Mutating a nanobody against a Weeksellaceae DUF4833 domain-containing protein

The target is a DUF4833 domain-containing protein from Weeksellaceae: MKSIYLLPLILFSIFVQAQKGYPTPPTSTNRLFYIQHNESKNTFVYDAIFSTKEHLDEQNPVNIYRILYEANGEKKTLTAIQKKLAYGLKIKKKEKNVFLLTLVSYPSQQLILKLNAKKHPVVLTTVNGKEMTLNRVFLKKKSGTGGLSVKLDYILFHGTDKNGNSIQEKIIL

The starting nanobody, numbered sequentially rather than by an antibody scheme: QLQLVESGGGLVQAGGSMRLSCAASRNVDIIAVGWHRQAPGKQRELVAKIEFDETNYADSVKGRFTISRDNTKNTVYLQMNSLKVEDTAVYYCAALVAKTRKEYWGQGTQVTVSS

Backbone model:
Amino acid sequence: MKSIYLLPLILFSIFVQAQKGYPTPPTSTNRLFYIQHNESKNTFVYDAIFSTKEHLDEQNPVNIYRILYEANGEKKTLTAIQKKLAYGLKIKKKEKNVFLLTLVSYPSQQLILKLNAKKHPVVLTTVNGKEMTLNRVFLKKKSGTGGLSVKLDYILFHGTDKNGNSIQEKIIL
Amino acid sequence: QLQLVESGGGLVQAGGSMRLSCAASRNVDIIAVGWHRQAPGKQRELVAKIEFDETNYADSVKGRFTISRDNTKNTVYLQMNSLKVEDTAVYYCAALVAKTRKEYWGQGTQVTVSS
């Protein structure tokens, strides 16, 4: 009787390196989200500010700072022009612990700051009809156009859905 | 209206250095200021910029070129070291002004790198 040999299935494990090459800011229980763009590893970080353990600061509920990863990881505040024209927020209190946030540079995207069921601060937004808890925004600035104006190819929103699954949604501009 | 005037271009041997200057006619709040270049038959490309207080460089010039700004003189500089024939181009200064949200461009200065 002839023996049947099973040939081993050669499985090529494609190691998919995360395409970022971008640092992740240190974790924080007050972390809302951060913004990065393709021209720099410097990162704009948005953290909640509490006045008490259970109450977001009514006058200034969000602290915004930079981590200068292109330098030695130095933390810096926003410049006045960055705050006014680019990475600053307009903030409108809707009720206790609920704020409408909009980026000054992209005001059509509404962000809702609130506390989740575990009393952790989160930012909710809807992109392409999908609601997420936001954790990262990535800006793809158009390159090779020869200008200084910020023109974007797309914005990538990273977050988690209501089931805690990672999702991302792209807005092409 | 804002005018930008470049100076400092010319002929230089490969491996040499050159400093370009860009003087602004007025002191205005700037979102970004920087240098672009256009070689013959090529598209214009960003070389270096200062956006707010952060600098960025094209990969092709990183480590060789340095952008800097002297706000007391309303002037931006491009220090170009270790020049290569491939750096031959017309170099343009540009500024994005905060109040107007408009880009303003200089007339350009020729940089020629000979081997």

Every structure and outcome here is a computed prediction, not a laboratory measurement.

The binder's I31, in CDR1, rests against the target's helical L85. With I31→T, is predicted binding tightened or loosened?

Result: Seemingly neither, so the starting design remains the incumbent, the best so far and the base for the next mutation. T31 only grazes target I81 and L85, suggesting that the fuller hydrophobic contact adds little.

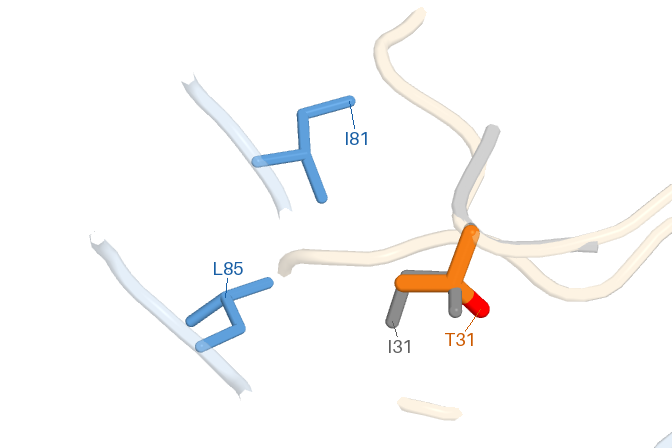
I31→T beside target I81 and L85, with the old side chain gray, the new one orange and target residues blue. In every panel, a dashed line is a polar contact in that particular model; the text goes by what most predictions agree on, which may be fewer bonds.

In CDR2, E51 forms a salt bridge with target K141 but sits near the like-charged E39, while CDR3's R101 brushes target L85. Do E51→Y and R101→F make a weaker binder?

Result: Yes, it is predicted to be weaker. Y51 meets target V150 and F101 meets L85, but binder D53 loses target K76 and T79. The new hydrophobic contacts may not repay the disturbance to CDR2.

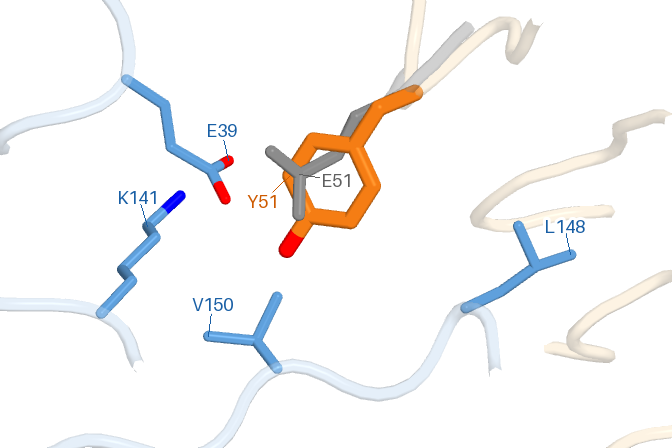
E51→Y with target E39, K141, L148 and V150.

In CDR3, A98 skims target L85, and E103 lies against the target loop at G147 and L148, hydrogen bonding to the L148 backbone. Does a design with A98→R and E103→I hold on as well as before?

Result: No, its predicted hold is far poorer, and it cannot be placed reliably on the target. Isoleucine's side chain cannot hydrogen bond, which may matter, though the bulky arginine could also be responsible.

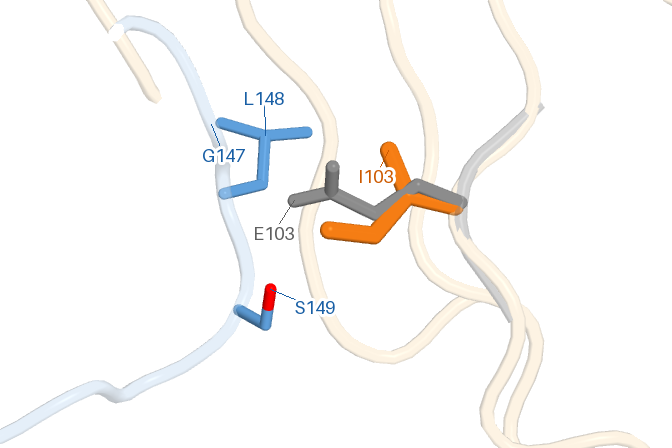
E103→I laid onto the earlier design's pose, with target G147, L148 and S149.

CDR1's D29 touches target I81, and CDR2's N56 hydrogen bonds to the backbone of target E39. Do D29→E and N56→F tighten or loosen binding?

Result: They tighten it, by the prediction, and this design becomes the incumbent. E29 still touches I81, while F56 lies against E39. The ring may bury more surface than asparagine does, but neither mutation can be credited alone.

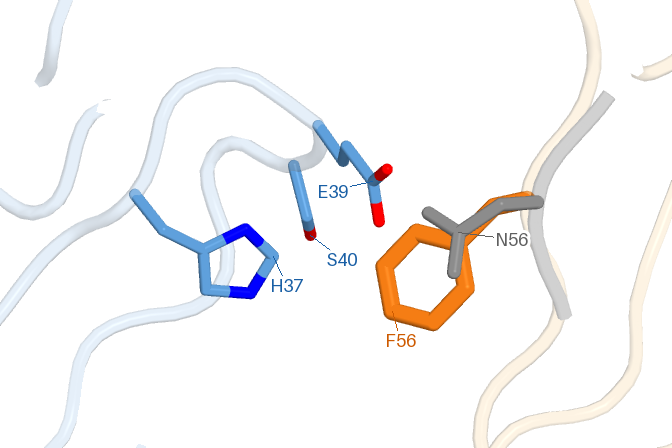
N56→F with target H37, E39 and S40.

Binder E51 pairs with target K141, and its neighbor F52 leans on the target helix at I81, Q82 and A86. Is the binder weaker with E51→A and F52→S?

Result: Not weaker, just about equivalent in the prediction, so the incumbent stays. A51 makes no lasting contact, while S52 touches target Q82 and hydrogen bonds to T79. That bond, and relief from repulsion by target E39, may offset the lost ring and salt bridge.

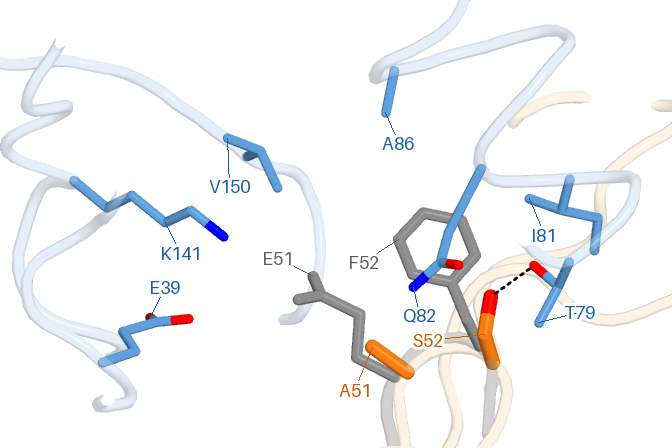
F52→S and E51→A with target residues including E39, T79, Q82 and K141.

CDR2's K49 forms a salt bridge with target E39, and both it and CDR3's L96 press against target L148. With K49→P and L96→D, does the binder hold on as well?

Result: No, it is expected to hold far less well. P49 loses steady contact and the pose shifts. Although D96 touches L148 and bonds to its backbone, binder A32 and H36 lose that leucine. Proline may distort the binder's strand, and aspartate is probably a poor neighbor for a greasy side chain.

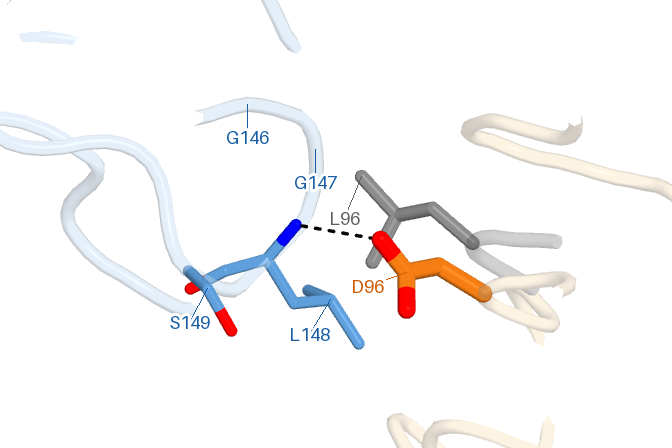
L96→D with target G146, G147, L148 and S149.

CDR1's A32 also contacts target L148, while CDR2's D53 touches target T79 and forms salt bridges with R66 and K76. With A32→D and D53→I, is binding tighter or looser?

Result: Far looser, as modelled, with no dependable pose. A charge beside L148 is a plausible cause, though replacing the polar D53 may contribute.

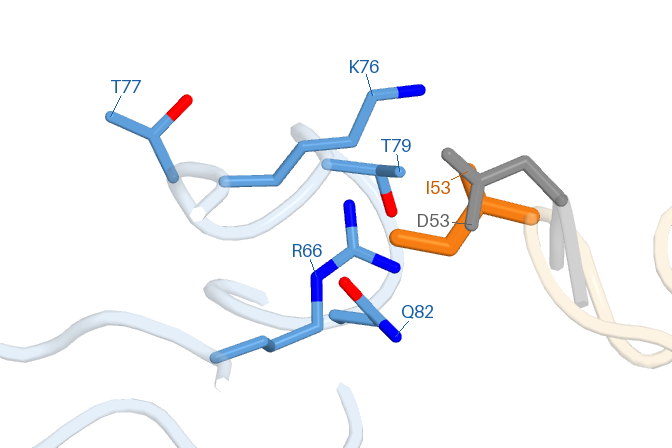
D53→I laid onto the earlier design's pose, with target R66, K76, T77, T79 and Q82.

I30, in CDR1, makes only glancing contact with target I81. Does I30→V weaken the binder?

Result: No, it is predicted to be stronger, in fact, and V30 joins the incumbent. Valine is just as marginal against I81, and binder E103 loses a hydrogen bond to the target's S149 backbone. The contacts do not explain the gain.

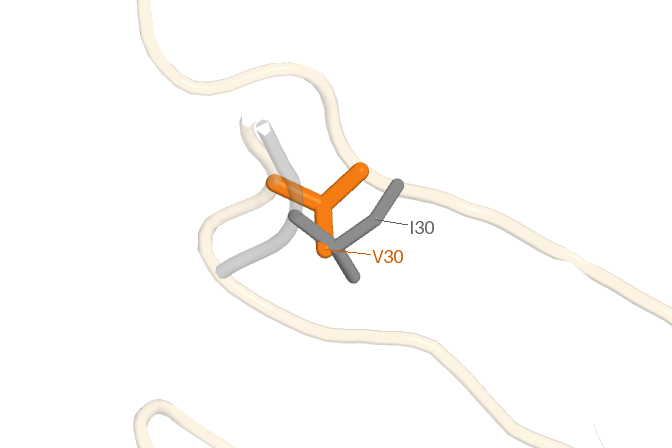
I30→V, with no target residue close enough to be drawn.

Binder D53 still pairs with target R66 and K76, and CDR3's A95 lightly brushes target L148. Does the hold stay as good with D53→P and A95→V?

Result: No, the computed hold is much worse. V95 remains peripheral, and P53 keeps target T79 but forfeits the salt bridges. Binder F52 also comes off target I81, Q82 and A86, so proline may be bending CDR2 away from the helix.

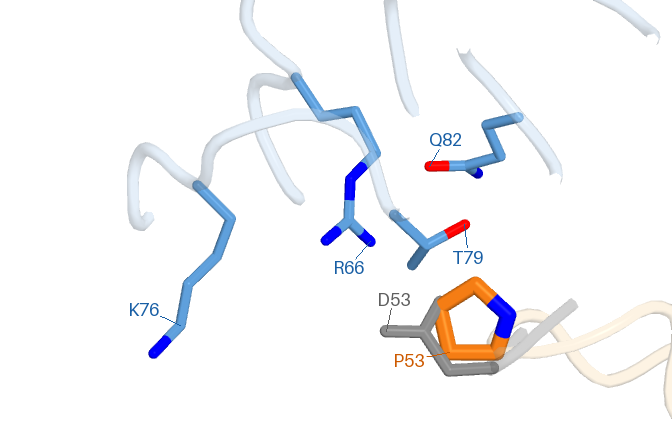
D53→P with target R66, K76, T79 and Q82.

CDR2's T55 has no stable target contact, while binder E103 touches target G147 and L148 and bonds to the latter's backbone. Do T55→P and E103→N tighten binding or loosen it?

Result: Predicted binding tightens, and both mutations enter the incumbent. N103 keeps the backbone bond without a charge, and P55 stays off the target. Binder E29 gains a salt bridge to target K84, and binder F52 gains target L85 and bonds through its own backbone to Q82, while D53 gives up its salt bridges. Proline here may favorably reshape CDR2, though the mutations' effects cannot be separated.

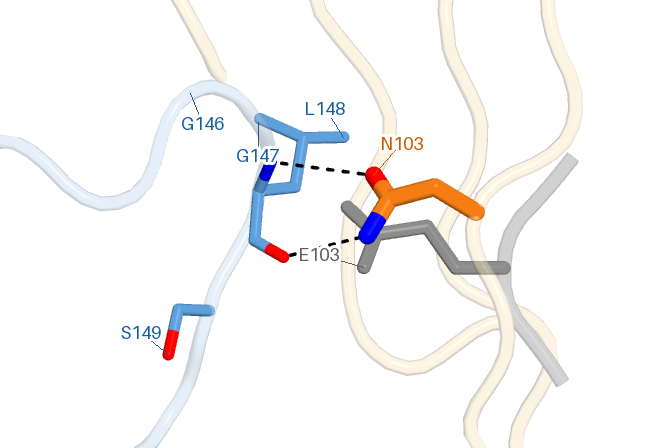
E103→N with target G146, G147, L148 and S149.

Binder F52 now nestles among target I81, L85, A86 and V150. Does F52→H make a weaker binder?

Result: Yes, a weaker one in the prediction. H52 keeps the backbone bond to target Q82, but of that hydrophobic patch it retains only A86. In this pose, the smaller, more polar ring seems to surrender contact without gaining anything in return.

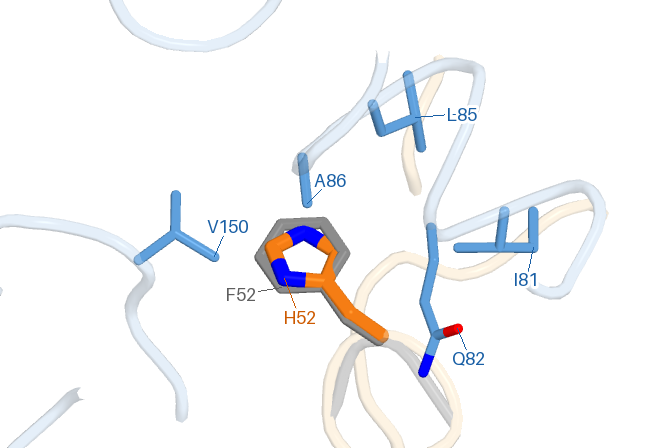
F52→H with target I81, Q82, L85, A86 and V150.

V33, in CDR1, hardly reaches target L148. Does the V33→F design hold on as well as the incumbent?

Result: No, it is predicted to hold far less well. F33 engages L148 no better, while binder A32 loses that leucine and binder E54 loses target F44. The large ring probably disturbs the binder's own packing.

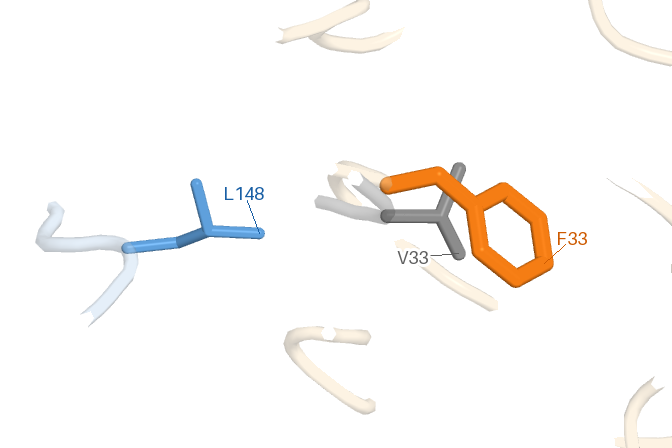
V33→F with target L148.

Binder V33 sits at the fringe of target L148, whose backbone bonds to binder N103. With V33→L and N103→F, is binding tightened or loosened?

Result: Greatly loosened, going by the prediction. L33 stays at the fringe, and F103 touches target L148 and S149 without the hydrogen bond. Binder F52 also loses target L85 and its bond to Q82. Extra bulk at 33 and lost polarity at 103 are both plausible causes.

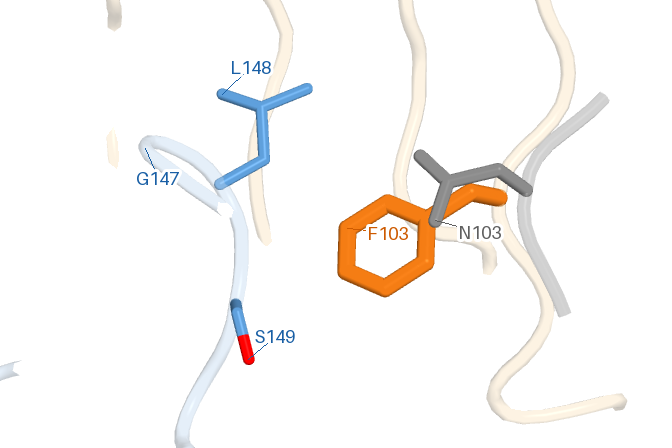
N103→F with target G147, L148 and S149.

Binder E29 touches target I81 and forms a salt bridge with K84. Is the binder any weaker with E29→W?

Result: Not weaker, just comparable as computed, and the incumbent stands. W29 spreads over target I81, K84 and L85, perhaps trading the salt bridge for nonpolar contact of similar worth.

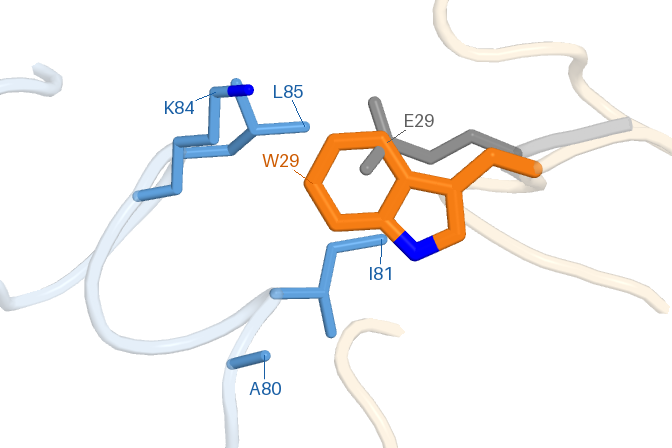
E29→W with target A80, I81, K84 and L85.

Binder F52 covers target I81, L85, A86 and V150, while binder L96 lies against target L148 and S149. Does a design with F52→W and L96→K hold on as well?

Result: No, its modelled hold is poorer. W52 keeps the helix but loses V150. K96 touches L148 and V150, while binder N103 loses both its contact and its hydrogen bond with L148. Lysine may unsettle the grip on this loop, though tryptophan could share the blame.

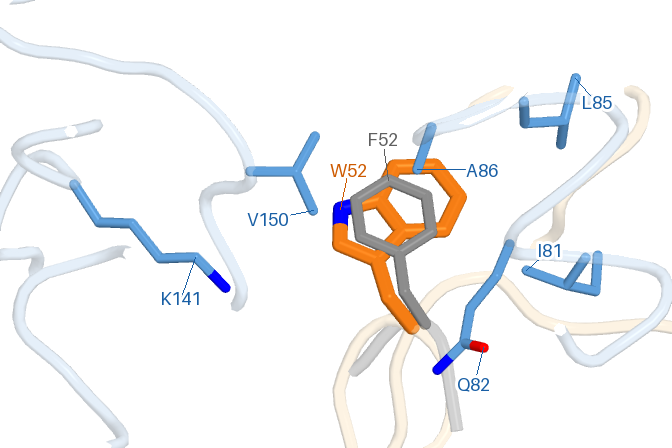
F52→W with target I81, Q82, L85, A86, K141 and V150.

The best design overall carries D29→E, I30→V, T55→P, N56→F and E103→N. It has a confidently modelled interface and is predicted to bind far better than the start: QLQLVESGGGLVQAGGSMRLSCAASRNVEVIAVGWHRQAPGKQRELVAKIEFDEPFYADSVKGRFTISRDNTKNTVYLQMNSLKVEDTAVYYCAALVAKTRKNYWGQGTQVTVSS

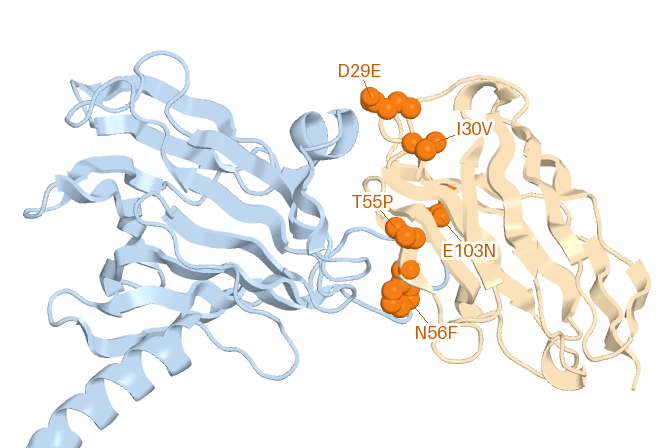
The final complex, with the target pale blue, the binder pale orange and side chains that differ from the start as orange spheres.

The predictions favor a binder that surrounds target L148, using small A32 and A94, hydrophobic L96, and H36 and K49, with a polar side chain such as asparagine at 103 bonding to that leucine's backbone. On the target helix, they prefer phenylalanine to histidine at binder position 52, although serine paired with E51→A breaks even in an earlier design. Position 29 accepts glutamate or tryptophan.

Around these contacts, binder K49 pairs with target E39, binder F56 lies against that same glutamate, and binder E54 hydrogen bonds to target H37, S40 and N42. The salt bridges of binder D53 appear dispensable. The favored design also keeps V30 and P55, despite their having little or no target contact.

The predictions argue against extra bulk at binder position 33. Less certainly, since these mutations come only in pairs, they also disfavor charge at 32 or 96, a hydrophobic side chain at 103, and proline at 49 or 53.